# Tuning a nanobody against ribosomal protein L18e

The target is the archaeal 50S ribosomal protein L18e.

Target sequence: MVKGPEDIRTIEAIKTLTAGKTAQKSKMFGLLAKTLKAPRRARPSINLDKISRFSQPKSVVVIAGKVLGAGKLSHPVDIVALTFSEQATKKIEDAGGAARDFKWLVKNGSKGVILLK

Starting nanobody, numbered sequentially along its chain: EVQLVESGGGLVQPGGSLRLSCAASGFTIDNYFMAWFRQAPGKEREFVAESAWGPIADYGASVVGRFTMSRDDSKNTVYLQMNSLRAEDTAVYYCAASLSYGGDGGPQYWGQGTLVTVSS

Co-folded model of the target and the binder:
Amino acid sequence: MVKGPEDIRTIEAIKTLTAGKTAQKSKMFGLLAKTLKAPRRARPSINLDKISRFSQPKSVVVIAGKVLGAGKLSHPVDIVALTFSEQATKKIEDAGGAARDFKWLVKNGSKGVILLK
Amino acid sequence: EVQLVESGGGLVQPGGSLRLSCAASGFTIDNYFMAWFRQAPGKEREFVAESAWGPIADYGASVVGRFTMSRDDSKNTVYLQMNSLRAEDTAVYYCAASLSYGGDGGPQYWGQGTLVTVSS
């Protein structure tokens, strides 16, 4: 099967999380890897307004899916996701936060992370 | 006011089954890590099961293959199906909820517990 860029990104995220599960004994990384193995339609797509409502300044929020740019982000948040729309990335940075990948999440650790769907 | 209320505990013979329920009020469980813990007399609280999303759950080594956790977000309720029960499963079973994973001090919300006794 020929793998597209999105397939490769997903495969790399799963490998990163699986390695992190073993190295750090984190069941959350294992859960995230299982979620990313699910069909794309079962993965969450989350707008910024939900992230803002469920987070505090300097929270780490993880979405095993895509972050969309609708709504407002009212404070700085480190947001981890498979993909971000361009609008979402801009709004995250404008609020003082950062769009992060799963390599960053494994370095950060799973403690205290908020998982949204 | 946030409440978690467990039910379904009772006396059962070895090899039997029970189904525990945990009804949540004061919040919606759909974005929470929901978990089951148990505590036998004189022992530390032990992790039993957790679920963040739908049918995906993880289990403690002592119960894997015998217990099944599920959640019904539309009824704001989680369940623990306990099969092939053993005397060592005798404990008070607690439902717990947390918005964030693995924070210091454990889950944010706890139920009062329901007693499961496995005895001949």

Every effect comes from comparing predicted interfaces, so structures and outcomes alike are computed, not measured.

## Mutant 1

Q: Does G54->N/L99->N in the nanobody raise, lower or preserve binding?

A: It lowers predicted binding. In the starting design, L99 in CDR3 rests against target F54, while G54 in CDR2 grazes target K117. The mutant cannot be placed reliably on the target. Trading leucine for a polar amide beside an aromatic ring is a plausible cost, but either swap could be responsible. The starting design remains the current lead.

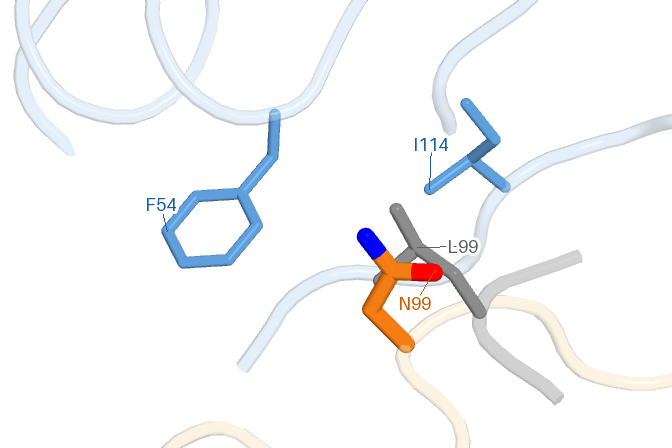
L99->N beside target F54 and I114, with the old side chain gray, the new one orange and target residues blue. In every panel, a dashed line is a polar contact in that particular model; the description keeps to bonds found in a majority of the models.

## Mutant 2

Q: Does S100->G affect how the nanobody binds?

A: It seems to: predicted binding improves. This CDR3 serine lies against target G112, whereas glycine only brushes target V113. The pose shifts, and binder L99 gains a backbone-to-backbone hydrogen bond with L115 in a target strand. Binder Y32 and F33 pick up target F54 and L31 respectively, while binder I56 leaves target L31 and binder D58 leaves target K27. Removing the side chain may let CDR3 settle against the strand. This mutant becomes the current lead.

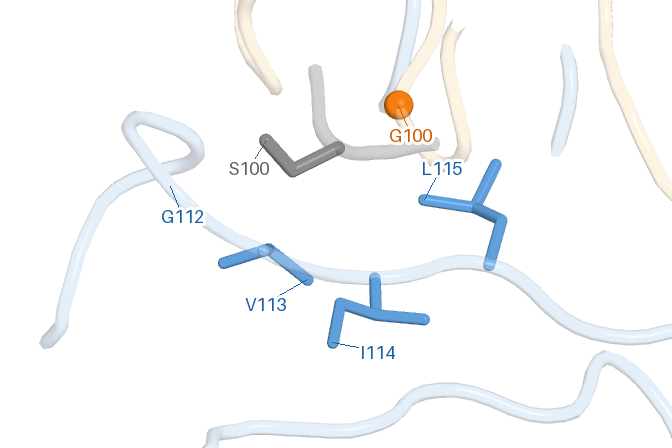
S100->G beside target G112, V113, I114 and L115.

## Mutant 3

Q: Weaker or stronger: the binder with F33->Y/G105->S?

A: Much weaker, in the prediction. In the current lead, F33 in CDR1 nestles against target L31 and L115, and G105 in CDR3 skims target G112. The mutant has no dependable pose. A hydroxyl may be unwelcome among those leucines, though its effect cannot be separated from the serine's.

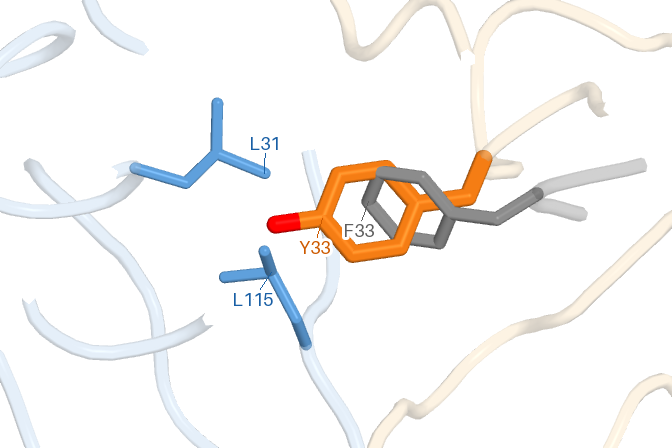
F33->Y beside target L31 and L115.

## Mutant 4

Q: Suppose we introduce A52->S. What happens to binding?

A: Predicted binding decreases sharply. A52 in CDR2 makes only glancing contact with target L31, yet with serine the docking becomes uncertain. So light a contact does not explain so large a loss.

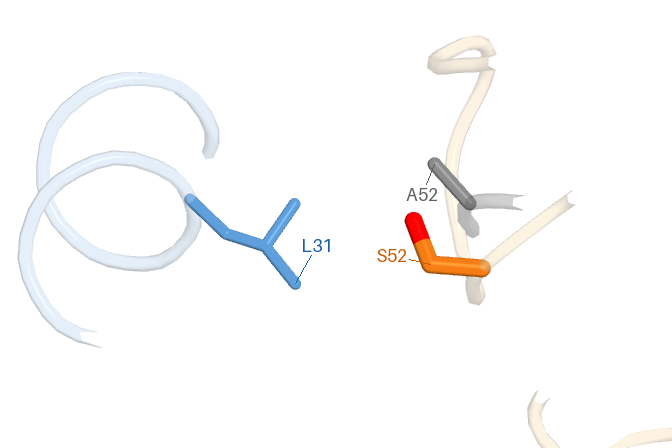
A52->S beside target L31.

## Mutant 5

Q: Is binding raised, lowered or preserved by G105->Q?

A: It is predicted to be greatly lowered. Binder G105 sits just within reach of G112 in a target loop, and glutamine leaves no convincing complex. A long polar side chain may fit poorly so near the target's backbone.

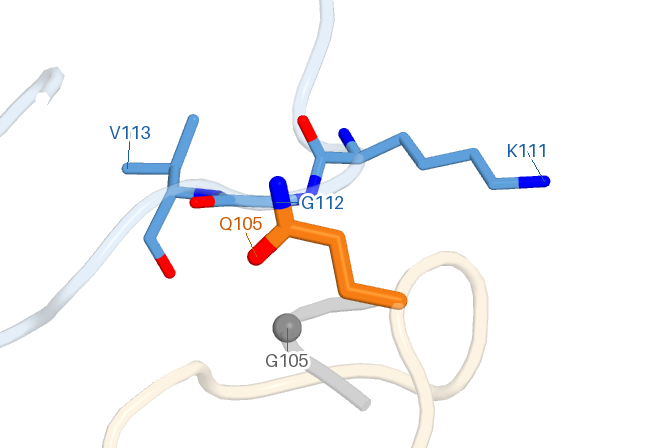
G105->Q laid onto the earlier design's pose, near target K111, G112 and V113.

## Mutant 6

Q: Does N31->E make a difference to binding?

A: Apparently so: modelled binding weakens severely. N31 in CDR1 hydrogen-bonds to K50 and leans on F54, both in a helical part of the target. Glutamate might seem a natural partner for lysine, but no trustworthy pose emerges. The site may need the shorter, neutral amide.

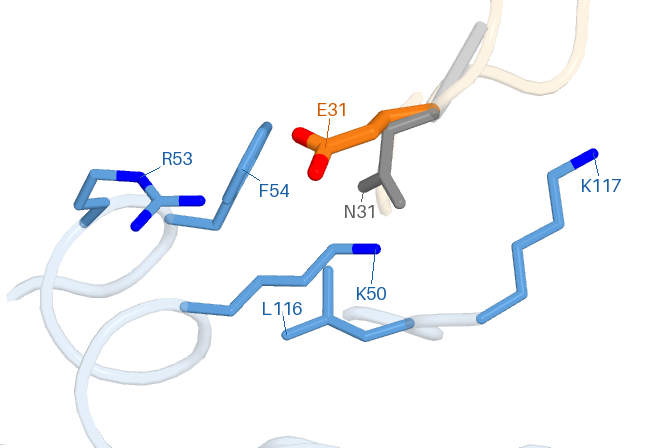
N31->E laid onto the earlier design's pose, near target K50, R53 and F54.

## Mutant 7

Q: Is the binder weaker or stronger with D104->G?

A: Far weaker, as computed. D104 in CDR3 sits against target S110 and hydrogen-bonds to it. With glycine, the nanobody's placement is unresolved. Deleting the carboxylate removes a hydrogen-bond acceptor and may also loosen an already glycine-rich loop.

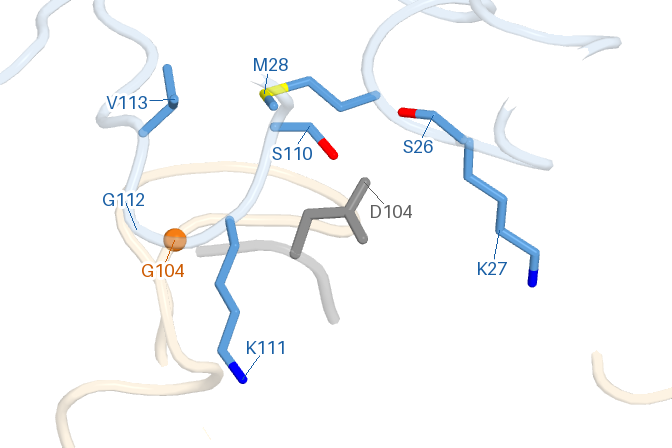
D104->G laid onto the earlier design's pose, near target S110, K111 and G112.

## Mutant 8

Q: What happens to binding if we make N31->F?

A: Predicted binding falls steeply. Phenylalanine could in principle stack with target F54, but it cannot replace the hydrogen bond from binder N31 to target K50, and no reliable pose appears. Together with the glutamate result, this suggests that a compact polar residue suits the position.

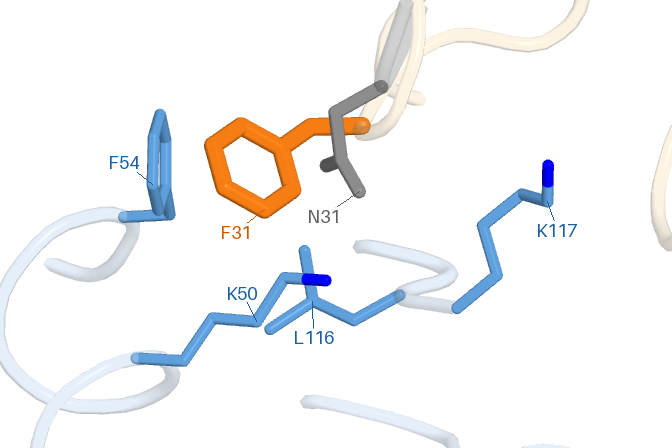
N31->F beside target K50, F54, L116 and K117.

## Mutant 9

Q: Does Y101->W raise binding, lower it or leave it alone?

A: It lowers computed binding considerably. Y101 in CDR3 lies across target K27, M28 and L31, a helical patch with plenty of nonpolar surface. Tryptophan is aromatic too, yet gives no settled complex. Its larger double ring may not fit the space.

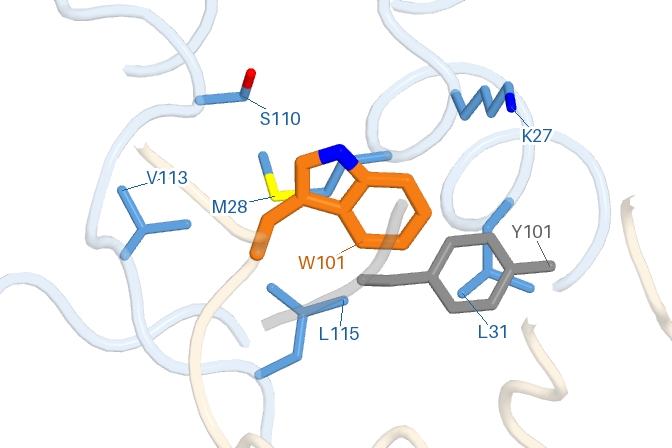
Y101->W beside target K27, M28 and L31.

## Mutant 10

Q: Does G100->D/D104->E alter binding?

A: It seems to: predicted binding weakens drastically. Binder G100 lies close by target V113, and binder D104 hydrogen-bonds to target S110; the mutant cannot be positioned with confidence. One swap adds charge beside a nonpolar residue and the other lengthens a hydrogen-bonding side chain. Either could do the damage.

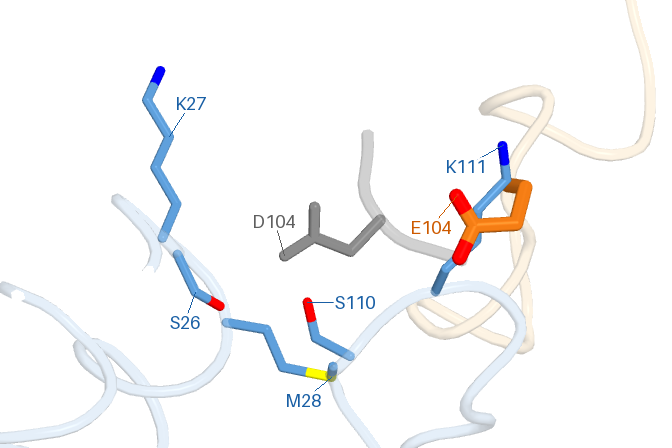
D104->E laid onto the earlier design's pose, near target K27, S110 and K111.

## Mutant 11

Q: Weaker or stronger with G100->I/G105->E?

A: Weaker, by prediction. Binder I100 presses on target G112, while E105 finds no lasting partner. The pose shifts: binder D58 reaches target K27, and binder Y101 meets target S110 and pairs with the backbone of target G112. In exchange, CDR1 loses the hydrogen bonds from D30 to target K117 and from N31 to target K50, plus the contact of Y32 with target F54. Those losses appear to outweigh the gains.

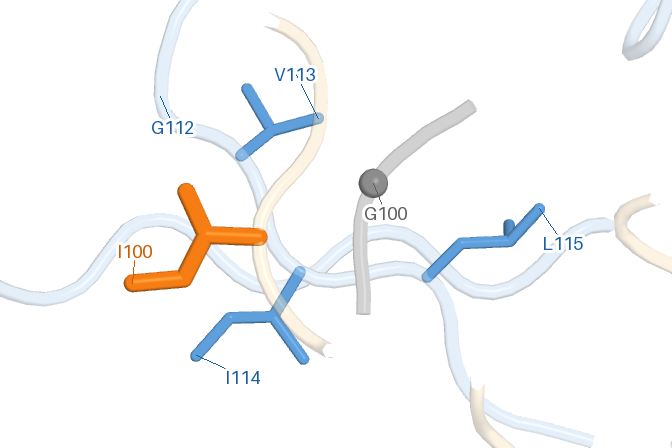
G100->I beside target G112, V113, I114 and L115.

## Mutant 12

Q: Say we introduce Y101->I. How does binding respond?

A: It is predicted to decrease greatly. The binder's tyrosine spans target K27, M28 and L31, but isoleucine yields no credible pose. Hydrophobicity alone seems insufficient, perhaps because a short branched side chain lacks the ring's reach and flat face.

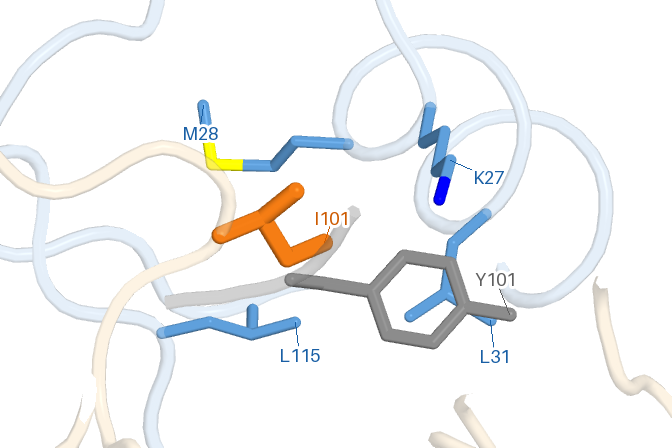
Y101->I beside target K27, M28, L31 and L115.

## Mutant 13

Q: Will Y101->P raise, lower or preserve binding?

A: It lowers modelled binding sharply, leaving the docking uncertain. Proline gives up the aromatic surface that covers target K27, M28 and L31, and it constrains the CDR3 backbone. Tryptophan, isoleucine and proline all point toward a specific fit for tyrosine.

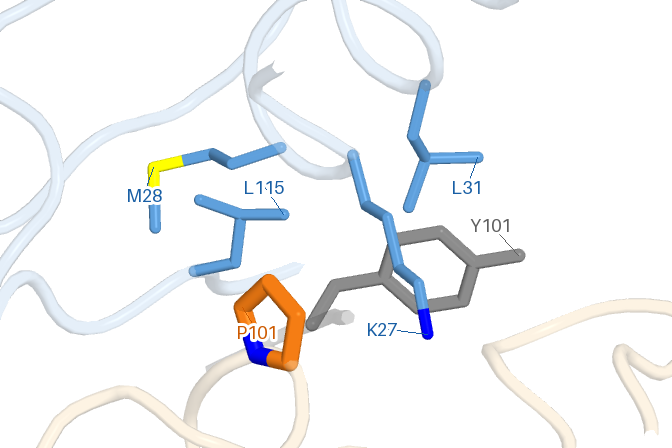
Y101->P beside target K27, M28, L31 and L115.

## Mutant 14

Q: Does D30->V have any effect on binding?

A: It appears to: predicted binding weakens a great deal. D30 in CDR1 hydrogen-bonds to target K117 through its backbone, which valine could also do. Even so, the mutant has no dependable pose, and the contacts do not explain why.

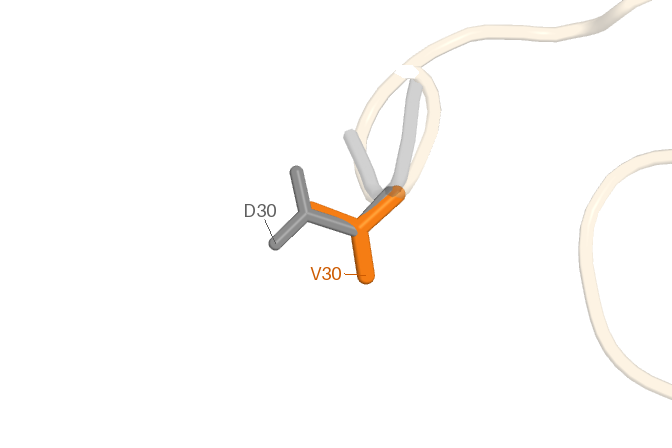
D30->V laid onto the earlier design's pose, with no target residue close enough to draw.

## Mutant 15

Q: Weaker or stronger: the binder carrying G105->V/Q108->R?

A: Stronger, in the prediction. Where binder G105 only skims target G112, valine fits against both G112 and V113. Also in CDR3, Q108 has no steady partner, whereas arginine just reaches target F54. Elsewhere, binder D58 gains a salt bridge to target K27. A compact nonpolar group may suit position 105 better than glutamine does, but neither swap is tested alone. Both carry forward into the current lead.

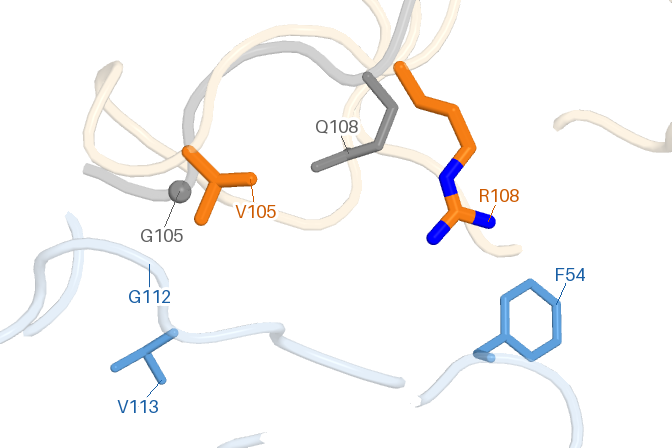
G105->V/Q108->R beside target F54, G112 and V113.

## Mutant 16

Q: If we now introduce G100->I by itself, what happens to binding?

A: Computed binding decreases. Isoleucine replaces glycine's faint touch on target V113 with firmer contact on target G112. However, binder D104 loses its packing and hydrogen bond with target S110, along with its backbone pairing to target G112. As with the original serine, a side chain here seems to obstruct better contacts nearby. The current lead keeps G100.

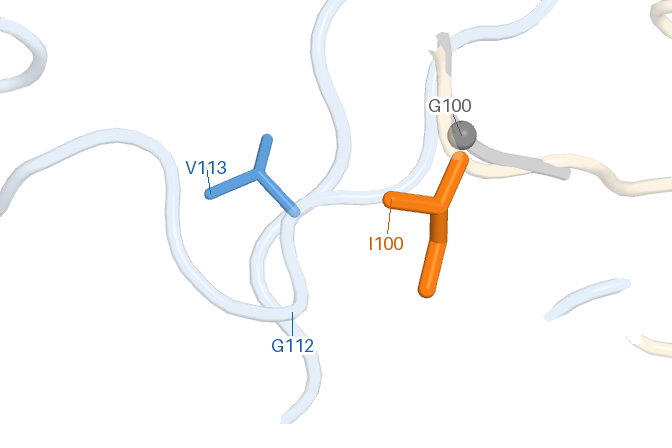
G100->I beside target G112 and V113.

## Mutant 17

Q: Does A52->Q raise, lower or preserve binding?

A: It roughly preserves predicted binding. Alanine only grazes target L31 and K117, while glutamine lies along L31 and hydrogen-bonds to target K34. The salt bridge from binder D58 to target K27 disappears, so gain and loss may cancel. Since glutamine is tolerated, neither size nor polarity alone explains the serine result. The current lead keeps A52.

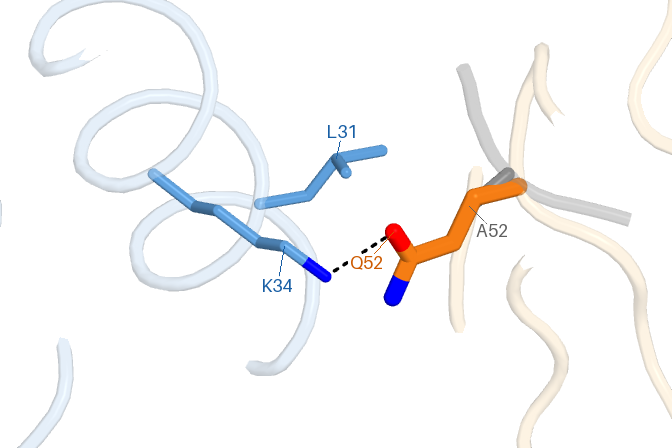
A52->Q beside target L31 and K34.

## Mutant 18

Q: Does G102->N change how the nanobody binds?

A: It seems to: predicted binding improves greatly. G102 in CDR3 brushes target K27, and asparagine has no consistent target contact at all. The gains lie elsewhere: binder L99 meets target L116, binder Y101 regains target M28, and binder R108 hydrogen-bonds to the backbone of target F54. Binder W53 gives up target T35. The benefit is probably indirect, with the less flexible asparagine favoring a loop shape that positions its neighbors well. This mutant becomes the current lead.

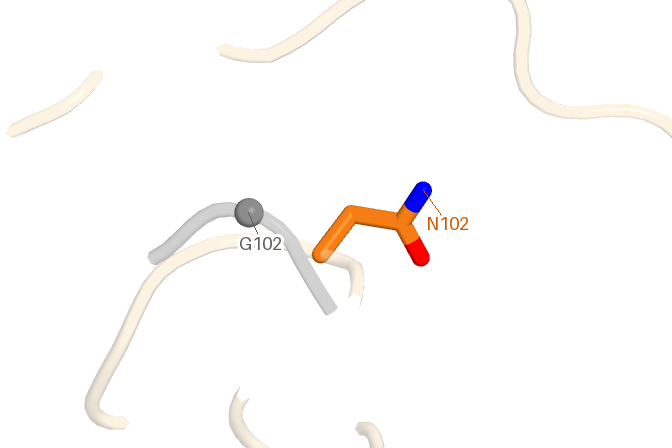
G102->N with the old binder laid onto the new pose and no target residue close enough to draw.

## What the target wants from a binder

The best design overall carries S100->G/G102->N/G105->V/Q108->R, all in CDR3. It has a confidently modelled interface and is predicted to bind far better than the start.

Final sequence: EVQLVESGGGLVQPGGSLRLSCAASGFTIDNYFMAWFRQAPGKEREFVAESAWGPIADYGASVVGRFTMSRDDSKNTVYLQMNSLRAEDTAVYYCAASLGYNGDVGPRYWGQGTLVTVSS

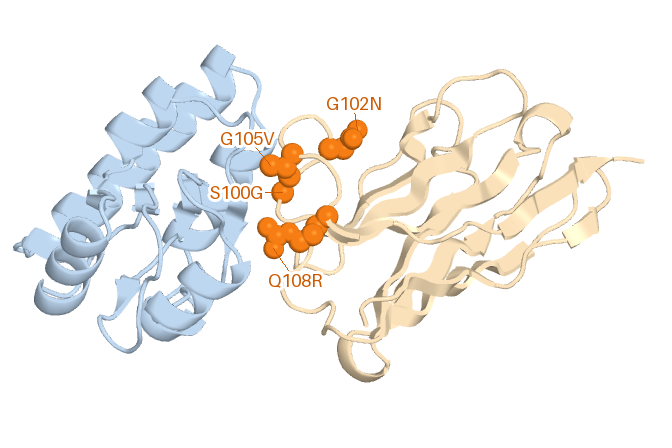
The final complex, with the target pale blue, the binder pale orange and the side chains that differ from the start as orange spheres.

The predictions favor a nonpolar, largely aromatic core. Binder F33 and W53 cover target L31 and L115, with W53 extending to target L116 and K117. Binder Y101 spans target K27, M28 and L31. Binder Y32 and L99 share target F54, and L99 also lies against target I114 and L116 while pairing with the backbone of L115.

Around that core, they favor well-placed polar groups: binder N31 for target K50, binder D104 for target S110, and binder D58 for target K27. In CDR3 they prefer glycine at 100, asparagine at 102, and valine at 105 together with arginine at 108.

They disfavor serine or isoleucine at binder position 100, glutamine at 105, and every replacement tried for N31, Y101 and D104. They also disfavor D30->V and A52->S, for reasons the contacts leave open. Above all, the predictions favor a CDR3 that fits as a whole, since a new contact at one residue can cost better ones elsewhere.